Stepwise mutation of a minibinder against a DUF2147 domain-containing protein

The target was a DUF2147 domain-containing protein from Bacteroidota.

Target sequence: MKYILLIALTFLFATQTRSHAKTLHTGSHVFTIQWISFNKASPGSVSIKSLGEDEYSIEGGQTDPATKEYVTIKGTFLDKGYTLKFNGRILSKINTINGGRPCERTGLSIFKATGTRKYWRLQQMLNCDGETTDYIDIFF

Starting minibinder sequence: MEIEIKRFKNRKTKSIKYLIEIAYPADEDTEIEILVDVSKNKLTLFIQEFFPNDGTIRIVKVELDELDEDIRELVEFLIKKLRSEQ

Backbone model:
């Protein structure tokens, strides 16, 4: 029985937060797309650097060297706590999705953290094939 | 336990897809997320385990019957409810 009292657990976590989950740290962060991670490939990473005020640059990715599948991100974002307002380029290439062709997301995107989860997730989730859902995450 | 449901509509085909995200702490050192991608004829599930003490992440694609019974029953109920609303 993993969830005896859902409501009670929610209140306990609200009163005992040990970290500022929405406080952004510069430097290296884990960065993943689920399609690569489930093949037991190593997690990816991004480098986040301050550009002043609430603006940051971000660059990095995840690659599966066995399959040559990848996801990359490069651009800037405004840190709004639960929300990162990203502007830039996100590329992914997964061999079984979109005919194996790269999928490009360029321009404005939103990454959102929800509840007590320790990542911001890309909200433009539909792949270029219009059917597949990509879970692209920046971990705290 | 946190549950979020997102709805997507393909503008060309008018097809509807849902993403169910279920997140909970399994114990002191493990956070679990179950991701369920639901469409009319297709179902895809992932379990993501995050170990905050060392930052390790594991993601496994699973079938519905690989979930713990109480979680599986919840997921089955949500899938049925969401599909009936299309």
């Amino acid at each position: 029985m993993k969830y005896i009292l859902l409501i009670a657990l929610t209140f306990l976590f609200a009163t005992q937060t040990r970290s500022h989950a929405k406080t952004l740290h510069t430097g290296s962060h884990v960065f993943t797309i689920q399609w690569i991670s489930f093949n037991k490939a190593s997690p990816g990473s991004v480098s986040i650097k301050s550009l002043g005020e609430d603006e940051y640059s971000i660059e990095g990715g995840q690659t599966d060297p066995a399959t040559k599948e990848y996801v990359t991100i490069k651009g800037t974002f405004l840190d709004k706590g639960y929300t990162l307002k990203f502007n830039g380029r996100i590329l992914s290439k997964i061999n079984t999705i979109n005919g194996g062709r790269p999928c490009e997301r360029t321009g404005l995107s939103i990454f959102k953290a929800t509840g007590t989860r320790k990542y911001w997730r890309l909200q433009q989730m539909l792949n270029c094939d219009g059917e597949t859902t990509d879970y692209i995450d920046i971990f705290f | 336990m946190e549950i979020e449901i997102k709805r997507f509509k393909n503008r060309k085909t008018k097809s509807i897809k849902y993403l169910i995200e279920i997140a909970y702490p399994a114990d002191e050192d493990t956070e679990i997320e179950i991701l369920v991608d639901v469409s009319k004829n297709k179902l895809t599930l992932f379990i993501q385990e995050f170990f905050p003490n060392d930052g390790t992440i594991r993601i496994v694609k699973v079938e519905l019957d690989e979930l713990d019974e109480d979680i599986r029953e919840l997921v089955e109920f949500l899938i049925k409810k969401l599909r009936s609303e299309q």

All structures and outcomes were computed rather than measured, with each mutation's effect inferred from a modelled complex.

1. The p.Phe46Arg variant was predicted to underperform the baseline, initially the starting design. From the binder's fourth strand, Phe46 had packed against the target's helical residues Gln34, Trp35 and Phe38, whereas arginine reached only Trp35. A flexible, charged side chain probably suited this largely aromatic patch less well than a hydrophobic ring.

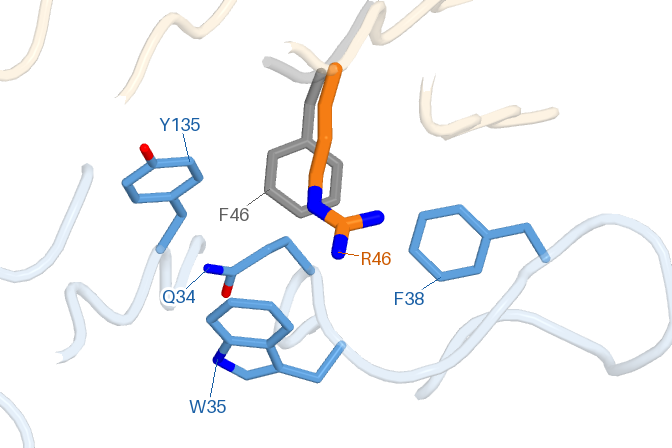
Close-up of p.Phe46Arg, with the old side chain in gray, the new one in orange and target Gln34, Trp35, Phe38 and Tyr135 in blue. Here and below, any dashes link polar atoms that lie close in one sampled model; a bond that most other predictions lack is treated as absent in the text.

2. With p.Phe50Tyr, predicted affinity was roughly maintained. Tyrosine at this fourth-strand position lay against target Lys118 and Phe139, just as phenylalanine had. The ring was preserved and its added hydroxyl apparently offered no advantage, so the baseline kept Phe50.

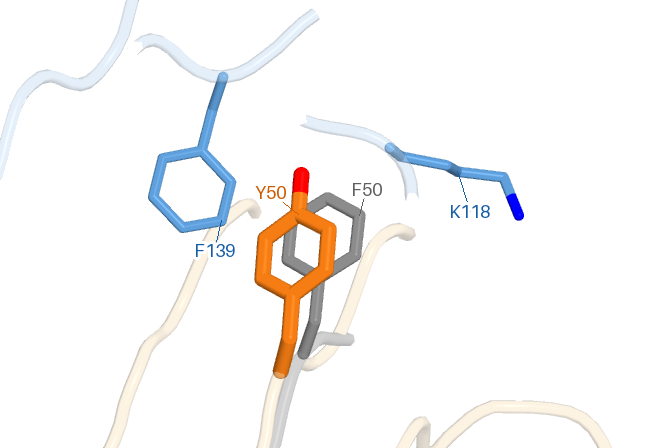
Close-up of p.Phe50Tyr with target Lys118 and Phe139.

3. The p.Glu28Pro/p.Asp68Glu variant's modelled affinity sank far below the baseline. Both positions lay in binder loops without stable target contacts, yet the variant could not be placed on the target with confidence. Proline restricts the backbone and might have distorted its loop, but the contacts did not explain the result, and neither mutation was tested alone.

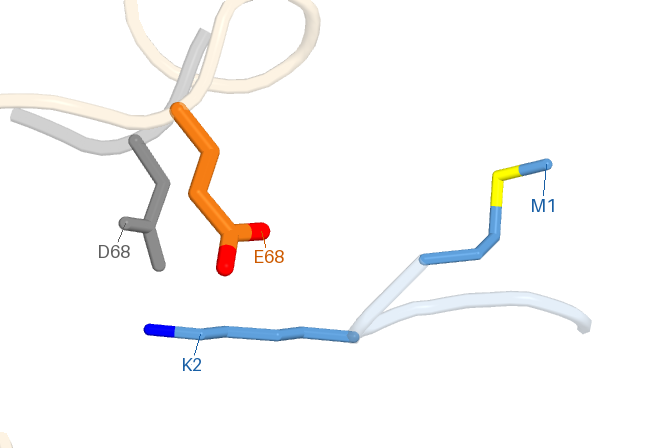
Close-up of p.Asp68Glu with target Met1 and Lys2, the variant overlaid on the earlier design's pose.

4. For p.Ala23Leu, the predicted binding outcome was a gain over the baseline. Like alanine, leucine on the second strand rested against target Arg117, and binder Leu19 now also packed on target Thr133. The larger side chain plausibly covered more of the arginine's hydrocarbon stem without competing for its charged tip. This variant became the baseline.

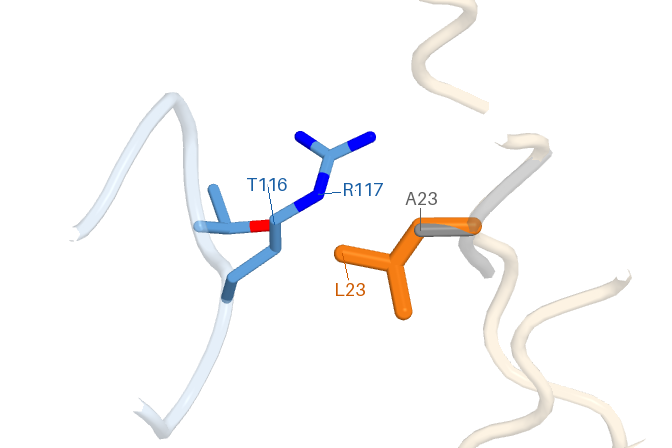
Close-up of p.Ala23Leu with target Thr116 and Arg117, the old binder overlaid on the new pose.

5. The p.Lys17Glu/p.Ile59Thr variant was predicted to underperform the baseline by a wide margin. Lys17, on the second strand, had hydrogen-bonded to target Thr133 and the backbone of Glu131; glutamate only grazed Glu131. On the fifth strand, threonine kept isoleucine's contact with target Gln34 but not Thr32. The binder shifted, its Arg11 meeting target Leu126 and its Glu31 losing a salt bridge to target Lys118. Charge repulsion, reduced hydrophobic packing or both could have been responsible.

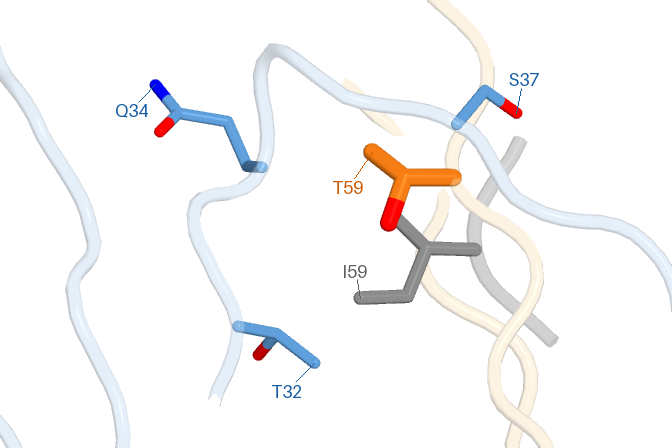
Close-up of p.Ile59Thr with target Thr32, Gln34 and Ser37.

6. With p.Glu4Lys/p.Glu33Leu, computed affinity worsened sharply. On the first strand, Glu4's hydrogen bond to target Thr114 gave way to simple packing. On the third, Glu33 had formed salt bridges with target Arg117 and Arg121 and a hydrogen bond with Tyr119, while leucine merely lay against Arg117. The pose moved, and binder Glu2 lost its hydrogen bonds to target Thr116. Together, the mutations removed negative charge facing a basic surface, a likely reason for the decline.

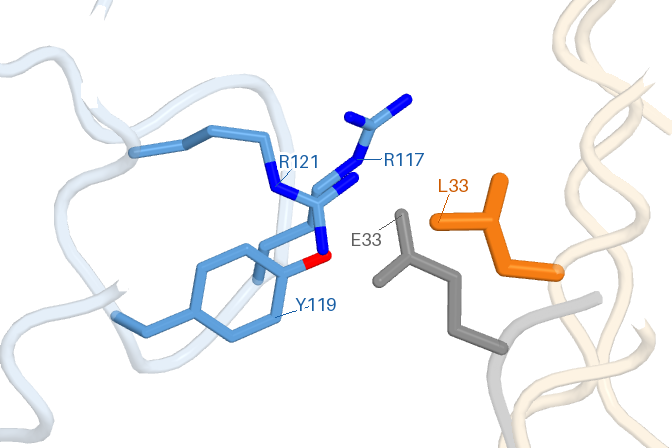
Close-up of p.Glu33Leu with target Arg117, Tyr119 and Arg121.

7. The p.Leu19Val/p.Asp37Ser/p.Pro52Leu variant's predicted affinity rose above the baseline. On the second strand, Val19 packed against target Met125, Thr133 and Tyr135, where leucine had met only Thr133. Ser37, on the third strand, kept aspartate's hydrogen bond to that threonine, while loop position 52 still had no steady partner. Valine favors strands and may have fitted more closely, while serine removed a charge, but their contributions could not be separated. All three mutations were carried forward.

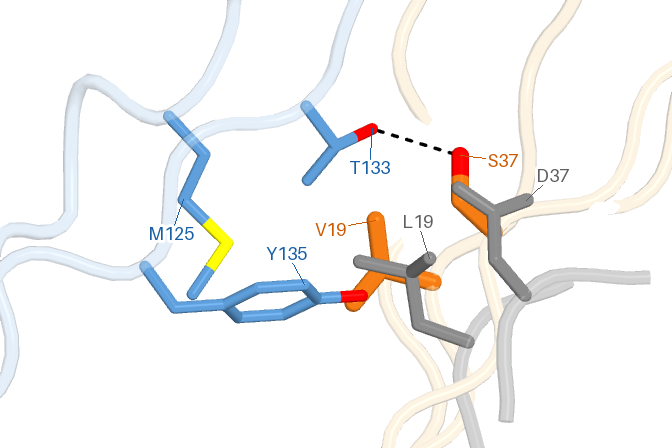
Close-up of p.Leu19Val/p.Asp37Ser with target Met125, Thr133 and Tyr135.

8. For p.Glu2Asp/p.Glu21Gln/p.Phe46Lys, the modelled outcome was a large loss against the baseline, with no reliable binding pose. Glu2, on the first strand, had hydrogen-bonded to target Thr116 and paired with Arg117. Glu21, on the second, had paired with target Arg121, and Phe46 had packed on target Gln34 and Trp35. Shortening one acid, neutralizing another and placing a charge beside aromatic residues were all plausible causes.

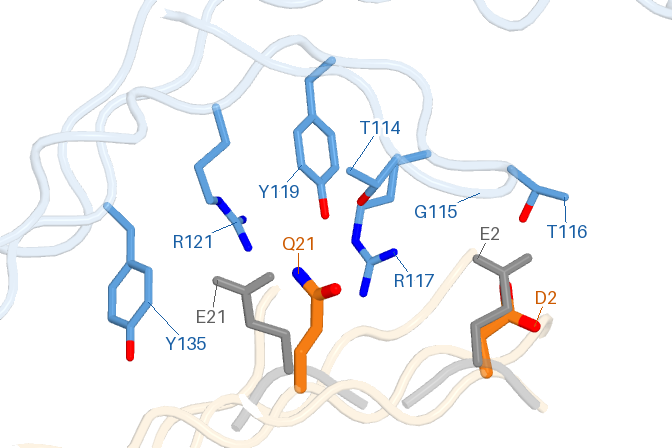
Close-up of p.Glu2Asp/p.Glu21Gln with target residues including Thr116, Arg117 and Arg121, the variant overlaid on the earlier design's pose.

9. The p.Glu21Arg/p.Phe46Tyr variant was predicted to fall far short of the baseline. Its placement was too uncertain for new contacts to be assigned. Arginine put a positive charge where Glu21 had formed a salt bridge with target Arg121, suggesting repulsion, although the ring facing target Gln34 and Trp35 had changed as well.

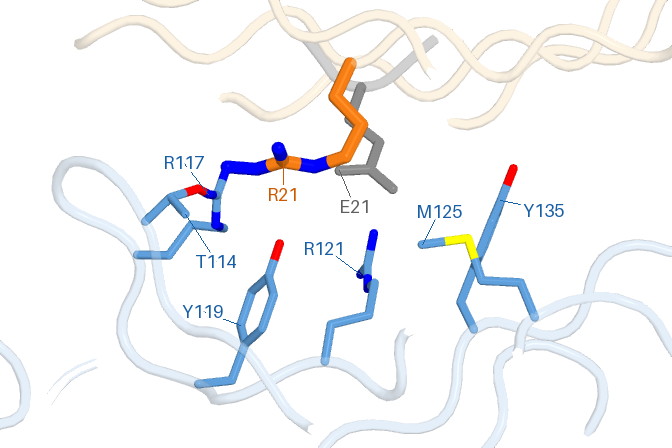
Close-up of p.Glu21Arg with target residues including Arg117, Tyr119 and Arg121.

10. With p.Phe46Tyr alone, predicted affinity worsened. Tyrosine kept contact with target Gln34 and met Phe38 and Tyr135, but left Trp35. A restored salt bridge between binder Glu31 and target Lys118 did not compensate. The hydroxyl may have been awkward to accommodate in this hydrophobic patch. Because the decline was smaller than in step 9, Arg21 had probably added to that loss.

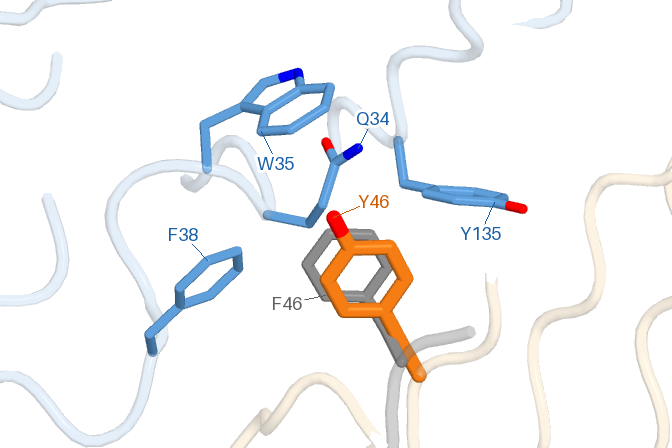
Close-up of p.Phe46Tyr with target Gln34, Trp35, Phe38 and Tyr135.

11. The p.Glu4Asn/p.Ile57Leu variant's computed affinity stayed about level with the baseline. Asparagine retained Glu4's hydrogen bond to target Thr114, though not its packing there. Leucine, on the fifth strand, met target Phe139 as isoleucine had. A neutral polar group at position 4 and another aliphatic side chain at 57 thus seemed acceptable, but neither was adopted.

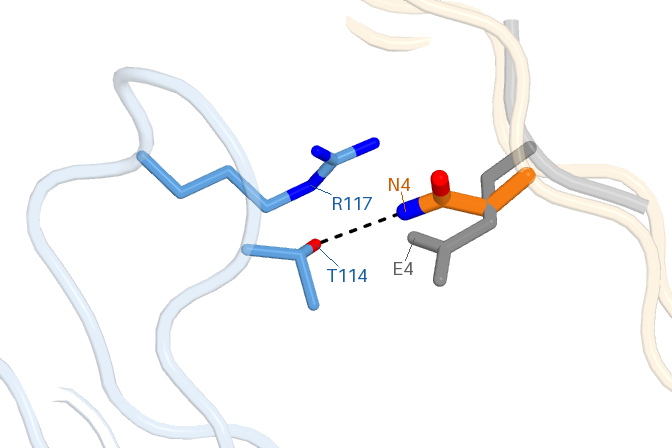
Close-up of p.Glu4Asn with target Thr114 and Arg117.

12. For p.Glu33Asp/p.Leu35Asp, the predicted outcome was essentially a draw with the baseline, which was retained. The shorter Asp33 kept its bonds to target Arg117 and Tyr119 but no longer reached Arg121. Asp35, further along the third strand, took over that salt bridge while packing on target Tyr135 as leucine had. Pairing Arg121 with an acid therefore appeared to matter more than which position supplied it.

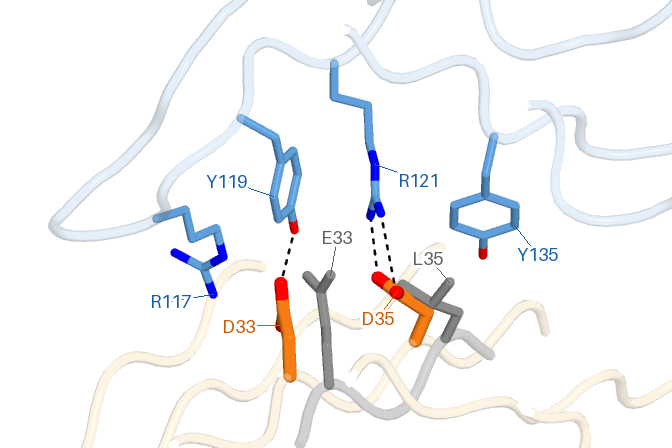
Close-up of p.Glu33Asp/p.Leu35Asp with target Arg117, Tyr119, Arg121 and Tyr135.

13. The p.Arg11Lys/p.Asn53Ser variant was predicted to outperform the baseline. Neither loop position held a steady target contact before or after mutation. Elsewhere, salt bridges formed between binder Glu21 and target Arg117, and between binder Glu31 and target Lys118. Any benefit was presumably indirect, as the contacts did not show how these mutations produced it. Both entered the baseline.

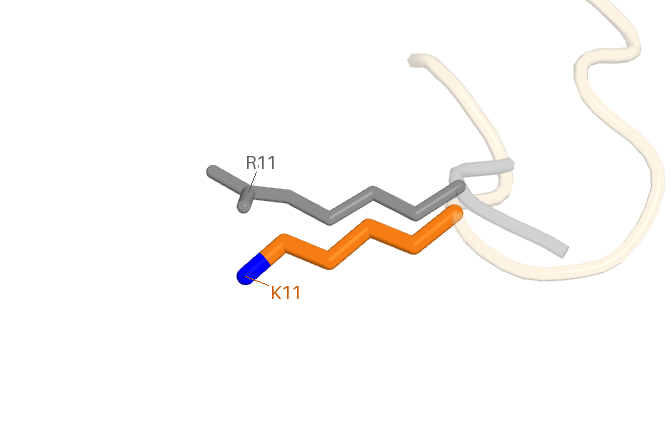
Close-up of p.Arg11Lys, with no target residue near enough to be drawn.

14. With p.Lys6Glu/p.Phe46Tyr/p.Lys61Arg, modelled affinity worsened greatly. Lys6, on the first strand, had hydrogen-bonded to target Gln123 and lain against Met125; glutamate scarcely reached Gln123. Tyr46 kept only target Gln34, losing Trp35, Phe38 and Tyr135, and Arg61 on the fifth strand lost lysine's packing on target Phe38. Binder Glu4 and Glu21 also parted from their salt bridges with target Arg117. Tyr46 was already suspect, but the lysine replacements may have deepened the loss.

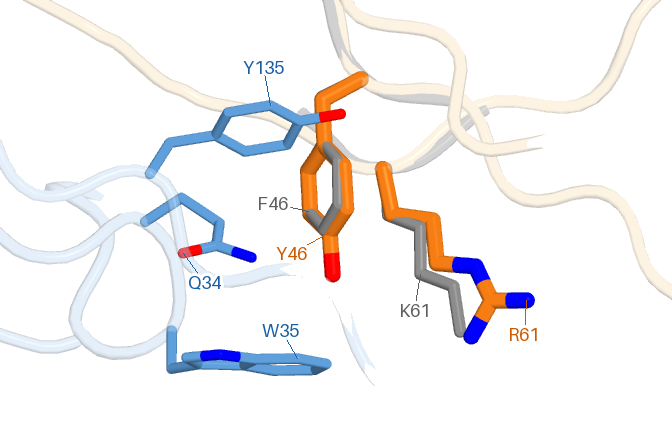
Close-up of p.Phe46Tyr/p.Lys61Arg with target Gln34, Trp35 and Tyr135, the old binder overlaid on the new pose.

15. The p.Phe8Leu/p.Glu21Tyr/p.Leu23Arg variant's predicted affinity dropped far beneath the baseline. Leu8, on the first strand, preserved phenylalanine's contacts with target Met125 and Leu126. Tyr21, however, exchanged salt bridges with target Arg117 and Arg121 for packing on Arg121 and Tyr135. Arg23 still lay against target Arg117 but brought a like charge close to it, and binder Glu2 lost its salt bridge there. Poorer charge complementarity was the likeliest explanation.

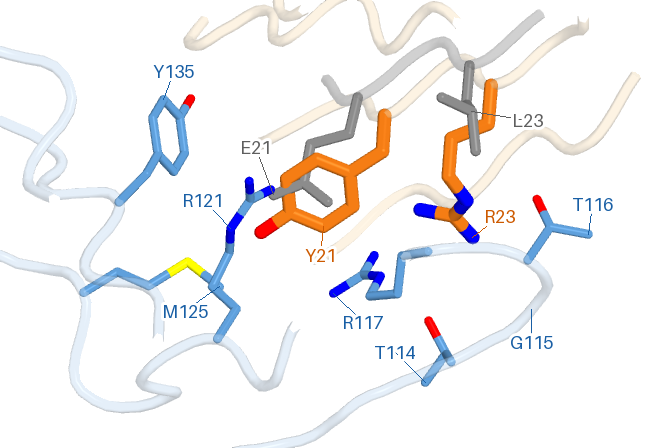
Close-up of p.Glu21Tyr/p.Leu23Arg with target residues including Arg117, Arg121 and Tyr135.

16. For p.Lys17Val, the computed outcome was little different from the baseline, which kept its lysine. Valine maintained the packing on target Leu126 and Glu131 but lost the hydrogen bond to the Glu131 backbone, while binder Lys42 gained one to target Thr132. A positive charge at position 17 thus seemed dispensable, even if a negative one had possibly been harmful in step 5.

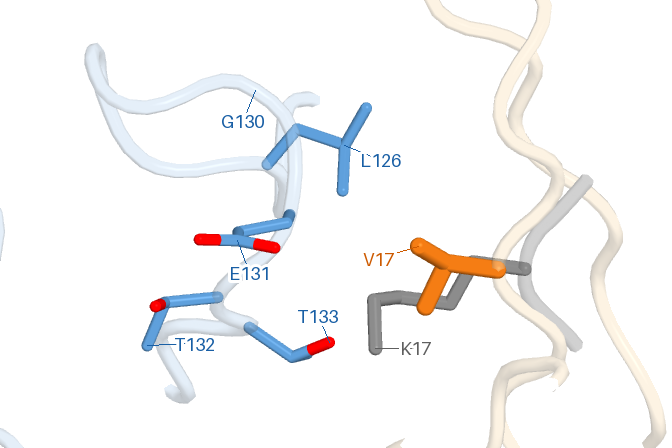
Close-up of p.Lys17Val with target Leu126, Gly130, Glu131, Thr132 and Thr133.

17. The p.Phe46Lys variant was predicted to underperform the baseline severely. Phenylalanine had been set among target Gln34, Trp35, Phe38 and Tyr135, whereas lysine only brushed Gln34. Binder Val19 also lost target Met125, and binder Ile59 lost target Ser37. As with arginine, a charged chain apparently could not replace the ring, and this mutation alone might have accounted for much of the loss in step 8.

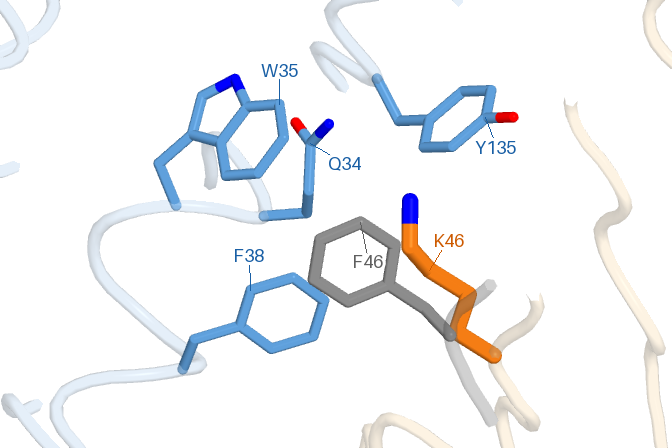
Close-up of p.Phe46Lys with target Gln34, Trp35, Phe38 and Tyr135.

18. With p.Lys17Leu/p.Phe46Leu, expected affinity worsened markedly. Leu17 packed on target Thr133 instead of Leu126 and Glu131, and Leu46 made no lasting contact. Its binder neighbors Leu45 and Ile47 met target Trp35 and Gln34, respectively, but polar contacts to target Arg117, Lys118 and Gln123 disappeared. Since position 17 had tolerated valine, the missing ring was the stronger suspect, suggesting that hydrophobicity alone was insufficient at position 46.

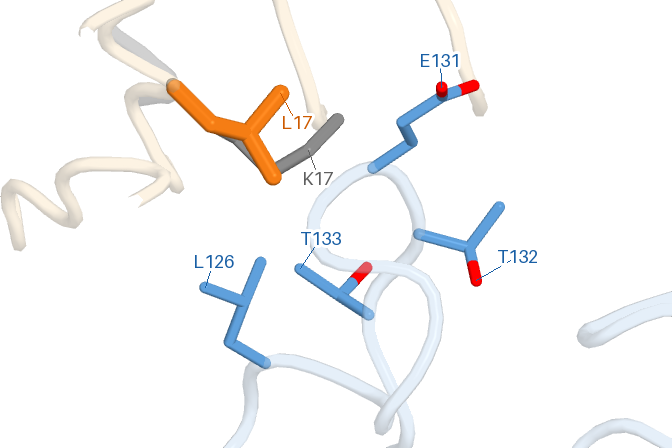
Close-up of p.Lys17Leu with target Leu126, Glu131, Thr132 and Thr133.

19. The p.Glu21Tyr/p.Glu33Asp/p.Phe50Tyr variant's modelled affinity fell below the baseline. Tyr21 packed on target Arg117 and Arg121 in place of forming salt bridges. Asp33 kept target Arg117 and Tyr119 but lost Arg121, and Tyr50 kept target Lys118 but lost Phe139. Unlike in step 12, no other acid took over at Arg121. Given that Tyr50 alone had been tolerated, the unpaired arginine probably contributed to the decline.

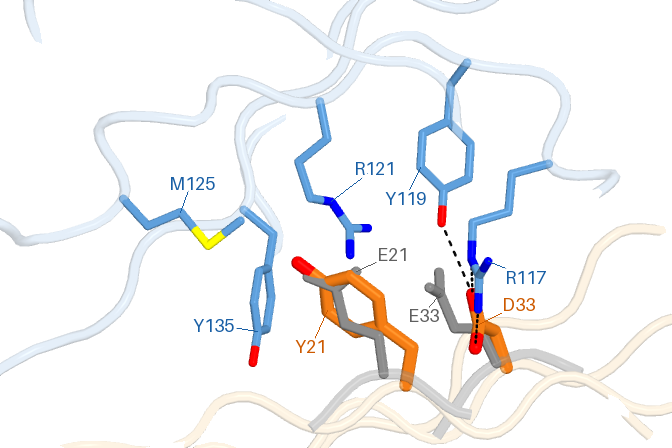
Close-up of p.Glu21Tyr/p.Glu33Asp with target Arg117, Tyr119, Arg121, Met125 and Tyr135.

The best design overall was the baseline established in step 13, carrying p.Arg11Lys/p.Leu19Val/p.Ala23Leu/p.Asp37Ser/p.Pro52Leu/p.Asn53Ser. It was predicted to bind far better than the starting design, with a confidently modelled interface.

Final minibinder sequence: MEIEIKRFKNKKTKSIKYVIEILYPADEDTEIEILVSVSKNKLTLFIQEFFLSDGTIRIVKVELDELDEDIRELVEFLIKKLRSEQ

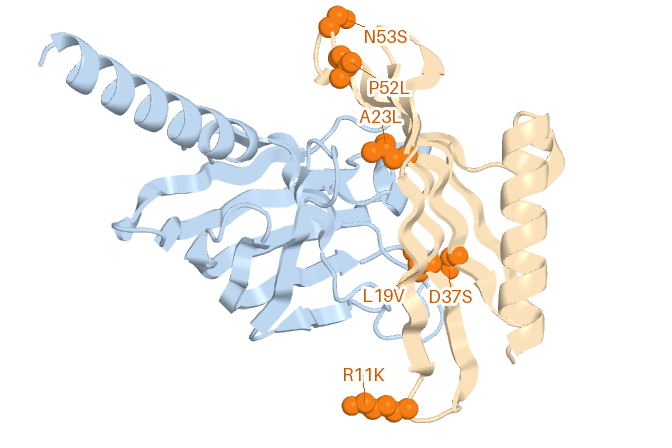
The whole final complex, with the target in pale blue, the binder in pale orange and side chains differing from the start as orange spheres.

Taken together, the predictions favored a binder sheet that met the target's basic residues with acids and its hydrophobic patches with nonpolar side chains. Binder Glu2, Glu4, Glu21 and Glu33 surrounded target Arg117, with Glu21 and Glu33 also engaging target Arg121, and binder Glu31 paired with target Lys118. Phenylalanine was preferred over every alternative tried at binder position 46, facing target Gln34, Trp35, Phe38 and Tyr135. Binder Ile59 and Lys61 extended the packing along that helix, while binder Phe50 and Ile57 covered target Phe139.

The models also favored leucine over alanine at binder position 23, against target Arg117. As part of a combined change, they favored valine at 19, against target Met125, Thr133 and Tyr135, and serine at 37, hydrogen-bonded to target Thr133. Binder positions 4, 17, 50 and 57 allowed some variation. The predictions argued against replacing Phe46 and, on evidence from combined mutations, against leaving target Arg121 without an acidic partner, placing positive charge near either target arginine, or turning binder Lys6 or Lys17 into acids.